The target was a DnaA-like protein from Pedobacter, possibly a single domain of it.

Target sequence: MKPVHIMEMVAEVCGVTTADMQGASRLPDILFAKYITVMILTEDQTADSEIIALFPKHNRIGILYHCRDAFNDLILYNRLFKNWYLESIKRLGDD

Starting nanobody, numbered sequentially along the chain: QVQLVESGGGLVQAGGSLRLSCTASGRYFRIFAFAWFRQAPGKERDRVSAISSNGGTTWYHDSVKGRFTISRDNAKNTVYLQMNSLKPEDTAVYYCAAAALFDLTEPEDYLYWGQGTQVTVSS

The predicted pose of the binder on its target:
Amino acid sequence: MKPVHIMEMVAEVCGVTTADMQGASRLPDILFAKYITVMILTEDQTADSEIIALFPKHNRIGILYHCRDAFNDLILYNRLFKNWYLESIKRLGDD
Amino acid sequence: QVQLVESGGGLVQAGGSLRLSCTASGRYFRIFAFAWFRQAPGKERDRVSAISSNGGTTWYHDSVKGRFTISRDNAKNTVYLQMNSLKPEDTAVYYCAAAALFDLTEPEDYLYWGQGTQVTVSS
């Protein structure tokens, strides 16, 4: 699955749009979708430059480090975030 | 779809060793955490060991700690269970299973399962 198609799938799981994820919104659901997308692509060994290109409003390496740190915190304590991640991984494995 | 296939089971005398292998099909092996479960006759399926997606964190049930070692080779899409100092109590069908997160411990949290491999330890 190409990186943009992974982003589209995560957007569907989280109930947001890819346009929102590529924009400047800081709404929790949109941020959650971004964090999940960045982590999946990181674990699938997508190059950092390719991941950054998906988010033109935040086109700096520092955004990836923030997303990965936020994922590591949220996955431990946020039930909704965890459930969205689990569903996203299930869709990848079933693909 | 992810598919898991175990191998390496068999009959061994107490004190002996076996190495189980679990090979995964599919593209996203690196994303999954894995566990080995075992089920002896008349018992429920128990989690024996687990390994995180990057291999950096492992867990062992107290009954196998110090004797069993879980590892993974992401280049070969394979998870291993090295079983040393085997006891008759280790006799069971051993299952490989994949989950989205290392911290998931219950069988119902595991998304994909192998068919199992029999390990029999004679006294």

The structures were modeled and the effects on binding estimated from them, with nothing tested by experiment.

The first variant carried A100G in CDR3, where the nanobody's Ala100 packed against target Leu86 and Ile89. It was a better predicted binder and became the incumbent. Gly100 only grazed target Tyr85, Leu86 and Ile89, but the nanobody's Phe32 now reached target Gly93, and its Leu104 reached Leu86. Removing the methyl group probably let the loops settle against the target helix.

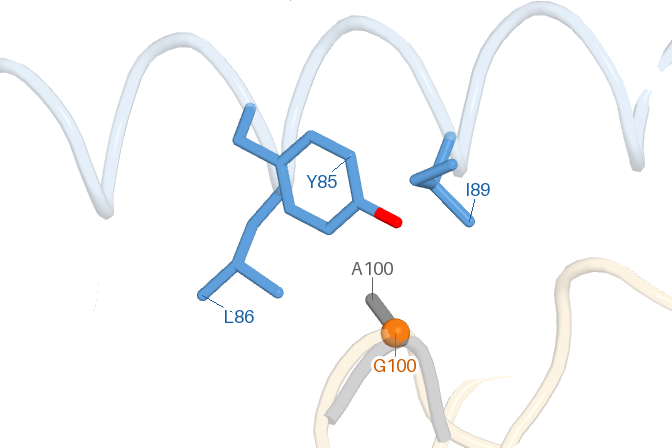
A100G beside target Tyr85, Leu86 and Ile89, with the old side chain gray, the new one orange and target residues blue. These views use one predicted model apiece and draw its polar contacts as dashes; a bond that most other predictions lack is treated as absent in the text.

L111G and Y112R came together in CDR3. Leu111 lay against target Lys90, while Tyr112 packed on target Gly93 and hydrogen-bonded to the Lys90 backbone and to both backbone and side chain of Asp94. The variant came out far behind in the prediction. It could not be placed reliably on the target, and neither change could be blamed individually.

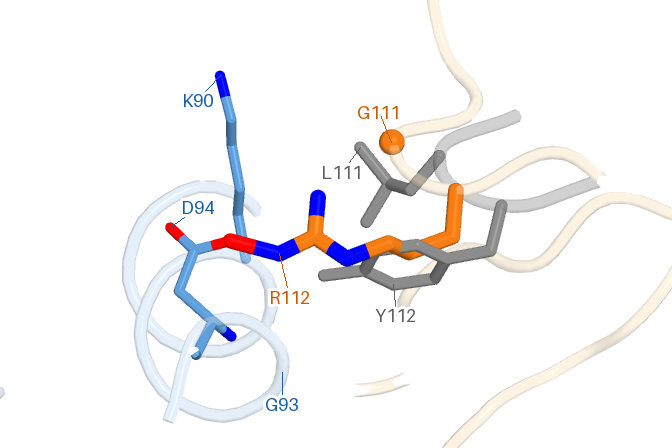
L111G and Y112R near target Lys90, Gly93 and Asp94.

Y28W changed a CDR1 tyrosine that packed on target Asp44 and Leu92 and hydrogen-bonded to the Met1 backbone. The predicted effect was about neutral, and Tyr28 stayed. The indole lost the hydrogen bond but added target Ile6 and Ile40, with the nanobody's Ile31 also reaching Ile40. The extra packing may simply have offset the lost bond.

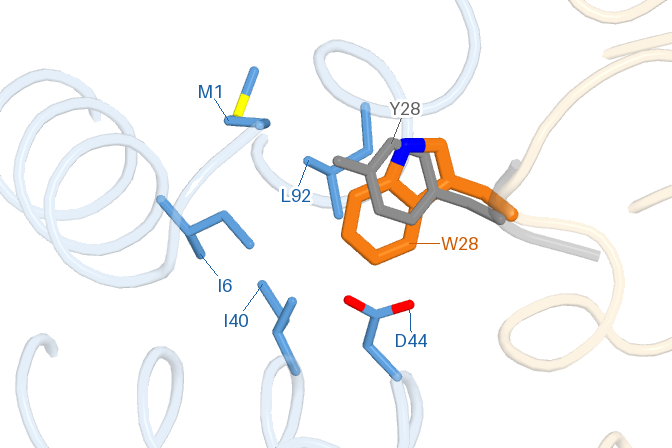
Y28W among target Met1, Ile6, Ile40, Asp44 and Leu92.

Y112L replaced the tyrosine that engaged target Lys90, Gly93 and Asp94. This was predicted to destabilize the complex severely. Leucine made none of the hydrogen bonds and only brushed Gly93, while the nanobody's Leu104 lost its packing on target Leu86. The end of this helix apparently called for a flat ring and a polar group, and leucine offered neither.

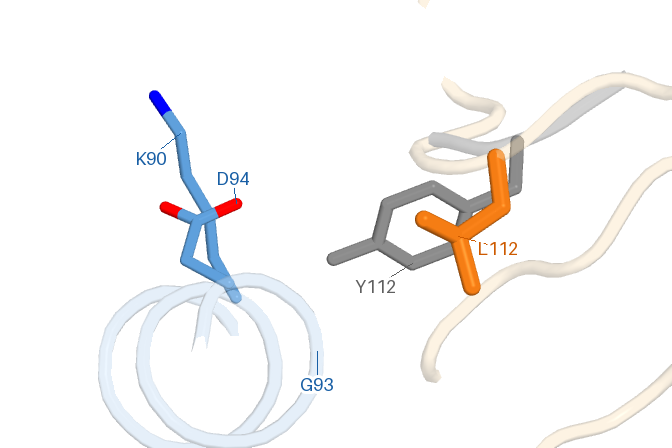
Y112L near target Lys90, Gly93 and Asp94.

G100S put a side chain back where glycine skimmed target Tyr85, Leu86 and Ile89. The variant was a much poorer predicted binder. Ser100 packed on Ile89, and the nanobody's Leu104 again came away from Leu86. Since alanine also trailed glycine, space here seemed tight, and a hydroxyl against a hydrophobic surface probably added a desolvation cost.

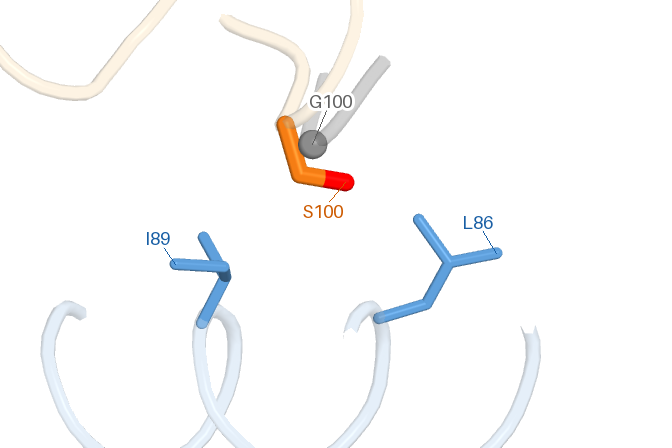
G100S beside target Leu86 and Ile89.

Y28R exchanged the ring lying on target Asp44 and Leu92, and its bond to Met1, for a positive charge. The predicted effect was strongly negative. Arginine kept both packing partners and formed a salt bridge with Asp44, but the Met1 bond went, as did a backbone hydrogen bond between the nanobody's Gln1 and target Asp95. An ion pair appeared to be a poor substitute for an aromatic ring here.

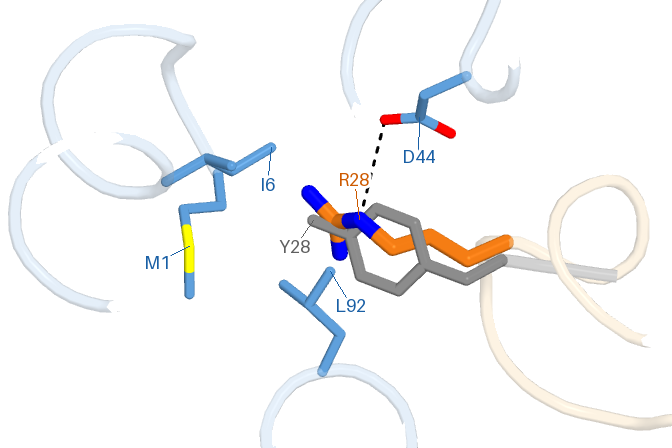
Y28R among target Met1, Ile6, Asp44 and Leu92.

F32Y was paired with Y112K. Phe32, in CDR1, rested on target Ile89 and Gly93, and Tyr112 held the stretch from target Lys90 to Asp94. In the prediction, the pair fell far behind. Tyr32 kept only Ile89, Lys112 made only a salt bridge with Asp94, and the nanobody's Val2 lost its packing on Gly93. The result echoed the earlier losses of Tyr112, although either change could have contributed.

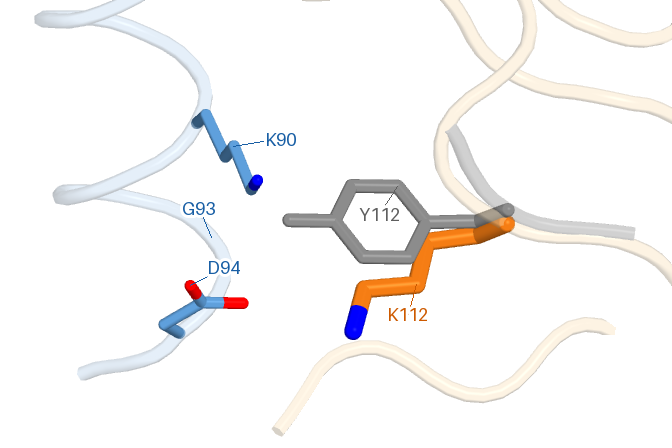
Y112K near target Lys90, Gly93 and Asp94.

L101Y enlarged a CDR3 leucine nestled among target Ile75, Lys82, Tyr85 and Leu86. The variant came out about level in the prediction, so Leu101 was retained. Tyrosine kept Ile75, left the other three, packed on target Phe71 and hydrogen-bonded to Asn72. The nanobody's Arg30, Gly100 and Asp103 also gained contacts, with target Asp44, Tyr85 and Leu76 respectively. One arrangement seemed to have been traded for another of similar worth.

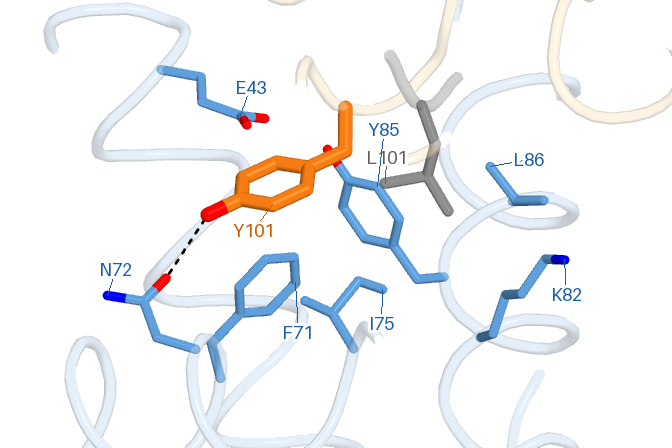
L101Y with target Glu43, Phe71, Asn72, Ile75, Lys82, Tyr85 and Leu86.

R30S shortened a CDR1 arginine that lay against target Gln45 and hydrogen-bonded to it. The change was predicted to stabilize the complex, and joined Gly100 in the incumbent. Ser30 bonded instead to the backbone of target Glu43. A short side chain may have made its hydrogen bond more cheaply than a long, flexible one that had to be held still.

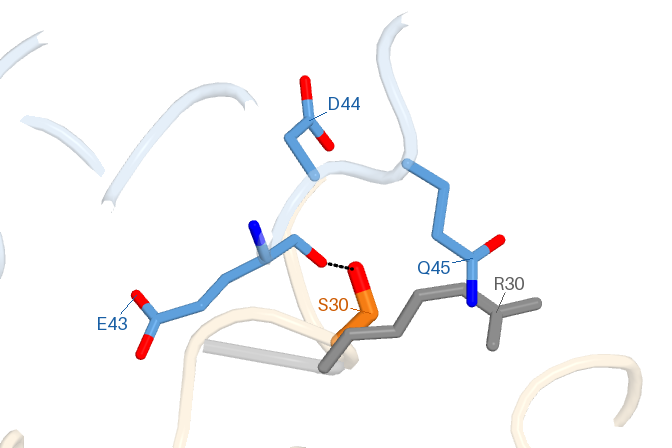
R30S beside target Glu43, Asp44 and Gln45.

Y28K and L104E introduced opposite charges. Tyr28 contacted target Met1, Asp44 and Leu92, whereas Leu104, in CDR3, by now only skirted target Lys82 and Leu86. Together they gave a poorer predicted binder. Glu104 remained peripheral, and Lys28 formed a salt bridge with Asp44 but left Met1 and Leu92. The nanobody's Ser30 picked up target Gln45, but its Arg27 lost a salt bridge to Asp44 and its Gln1 the bond to Asp95. Lys28 may have displaced Arg27, though the two changes were not separated.

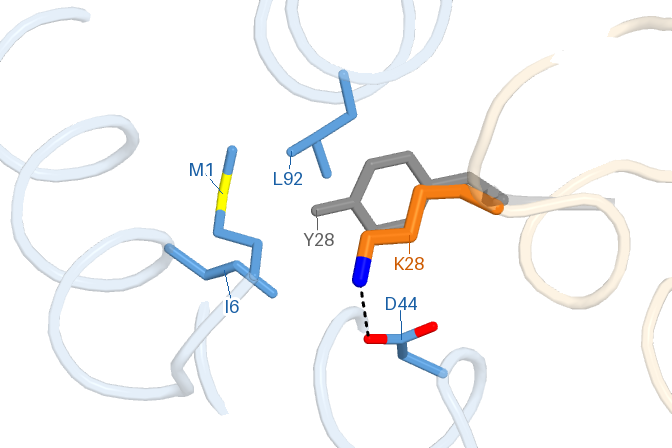
Y28K among target Met1, Ile6, Asp44 and Leu92.

Y28W returned alongside S53V. Tyr28 still touched target Met1, Asp44 and Leu92, and Ser53, in CDR2, hydrogen-bonded to target Glu43. The predicted effect was positive, and both changes entered the incumbent. Trp28 packed on Met1, Ile6, Asp44 and Leu92 and bonded to the Leu92 backbone, Val53 packed on Glu43, and the nanobody's Arg27 gained a bond to the Met1 backbone. Y28W alone had been neutral before Ser30 was present, so the gain could have come from valine, from the indole's different fit, or from both.

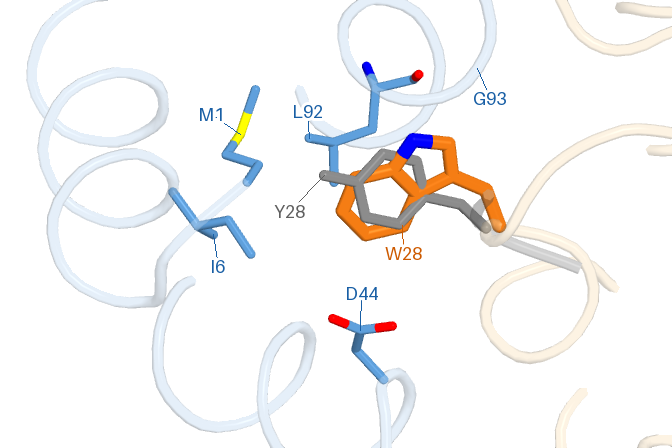
Y28W among target Met1, Ile6, Asp44, Leu92 and Gly93.

F32I substituted a branched side chain for the ring resting on target Ile89. It left the variant far behind in the prediction. Ile32 scarcely reached Ile89, suggesting that hydrophobicity was not enough without the ring's length and shape.

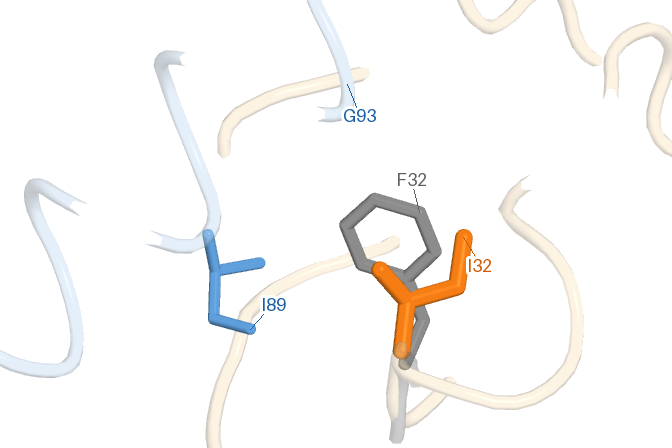
F32I near target Ile89 and Gly93.

W28R removed the indole that covered target Met1, Ile6, Asp44 and Leu92. This variant was a poorer predicted binder. Arg28 contacted only Asp44, forming a salt bridge, while the nanobody's Arg27 lost both Asp44 and Met1 and its Gln1 left target Asp94. Its Ser30 gained target Gln45. As with lysine, the charge probably competed with Arg27 while leaving hydrophobic surface uncovered.

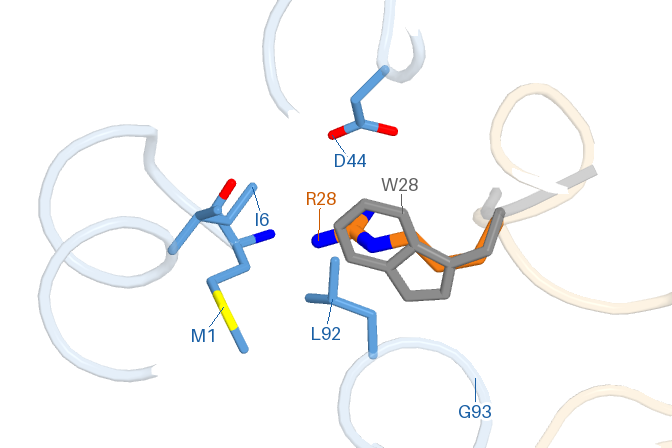
W28R among target Met1, Ile6, Asp44, Leu92 and Gly93.

R27N was combined with L104I. Arg27, in CDR1, held target Asp44 by a salt bridge and the Met1 backbone by a hydrogen bond, while Leu104 lay at the fringe of target Lys82 and Leu86. The predicted effect was negligible, and neither change was kept. Asn27 made only glancing contact with Asp44, and Ile104 packed on Leu86. Either the Arg27 interactions were worth little or the new packing compensated for them.

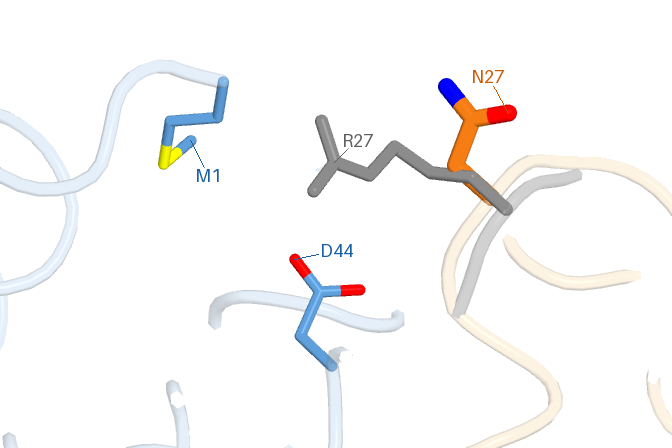
R27N near target Met1 and Asp44.

L101S put a small polar residue where leucine packed among target Ile75, Lys82, Tyr85 and Leu86. It was predicted to destabilize the complex greatly. Serine retained just a faint contact with Ile75, and the nanobody's Arg27 lost its bond to target Met1. New contacts from the nanobody's Gly100, Asp103 and Leu104, to target Tyr85, Leu76 and Ile75 respectively, did not compensate. Given that tyrosine was tolerated, this site probably needed nonpolar bulk.

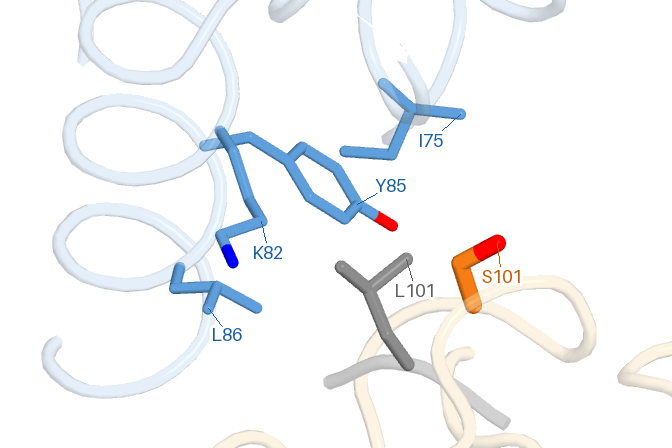
L101S among target Ile75, Lys82, Tyr85 and Leu86.

F32Y, now on its own, added a hydroxyl to the ring on target Ile89. The variant came out behind in the prediction. Tyr32 kept that packing and gained hydrogen bonds to the backbones of target Ile89 and Gly93, so the contacts did not explain the loss. Burying the hydroxyl may have cost more than those bonds returned.

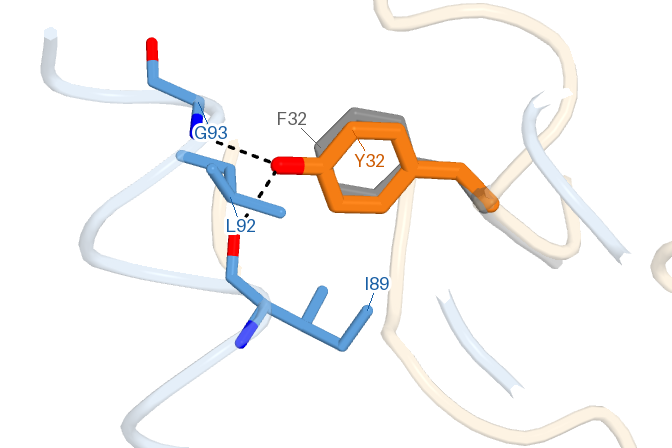
F32Y near target Ile89, Leu92 and Gly93.

I31R changed a CDR1 isoleucine seated among target Glu43, Asp44, Ile89 and Leu92. The predicted effect was large and negative. No dependable binding arrangement emerged. Despite the two nearby acids, the site probably suited a compact hydrophobic group and could not accommodate a long, charged one.

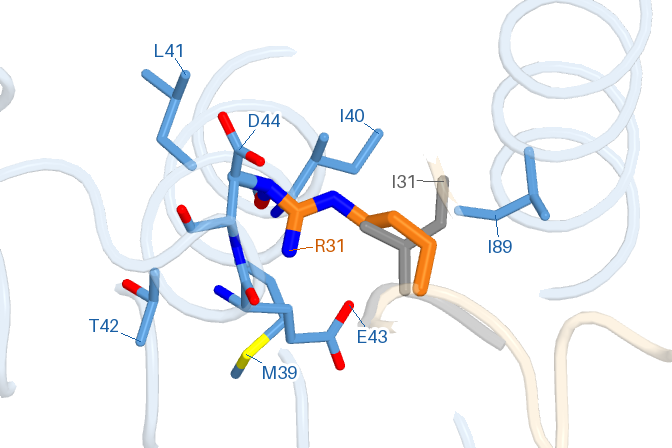
I31R with target Met39 through Asp44 and Ile89.

The best design overall carried Y28W, R30S, S53V and A100G. It was a far better predicted binder than the starting nanobody, and its interface was modeled with confidence.

Final sequence: QVQLVESGGGLVQAGGSLRLSCTASGRWFSIFAFAWFRQAPGKERDRVSAISVNGGTTWYHDSVKGRFTISRDNAKNTVYLQMNSLKPEDTAVYYCAAAGLFDLTEPEDYLYWGQGTQVTVSS

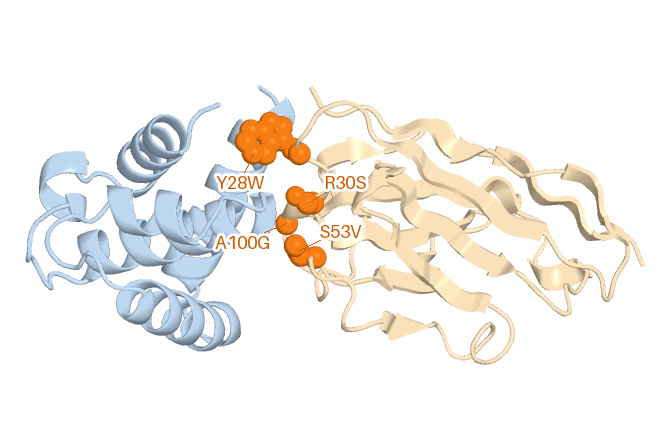
The final complex, with the target pale blue, the nanobody pale orange and side chains that differ from the start as orange spheres.

For this target, the predictions favored close, largely hydrophobic packing along the helix running from Lys82 to Asp94. On the nanobody, that meant Ile31 and Phe32 against target Ile89, glycine at 100 to leave room, and a bulky residue at 101, leucine or tyrosine, by target Ile75. Tyr112 supplied packing and hydrogen bonds at the helix end, and every variant lacking it fell far behind. Position 28 preferred an aromatic ring over target Leu92, and serine beat arginine at 30. Val53 by target Glu43 was favored in combination with Trp28, while positions 27 and 104 looked more forgiving, though neither was changed alone.

The predictions argued against even a small side chain at 100, serine at 101, and isoleucine or tyrosine at 32. They also discouraged trading packing for charge: despite the target's Glu43, Asp44 and Asp94, every variant with arginine or lysine at nanobody position 28, 31 or 112 was a poorer predicted binder, even when a salt bridge formed.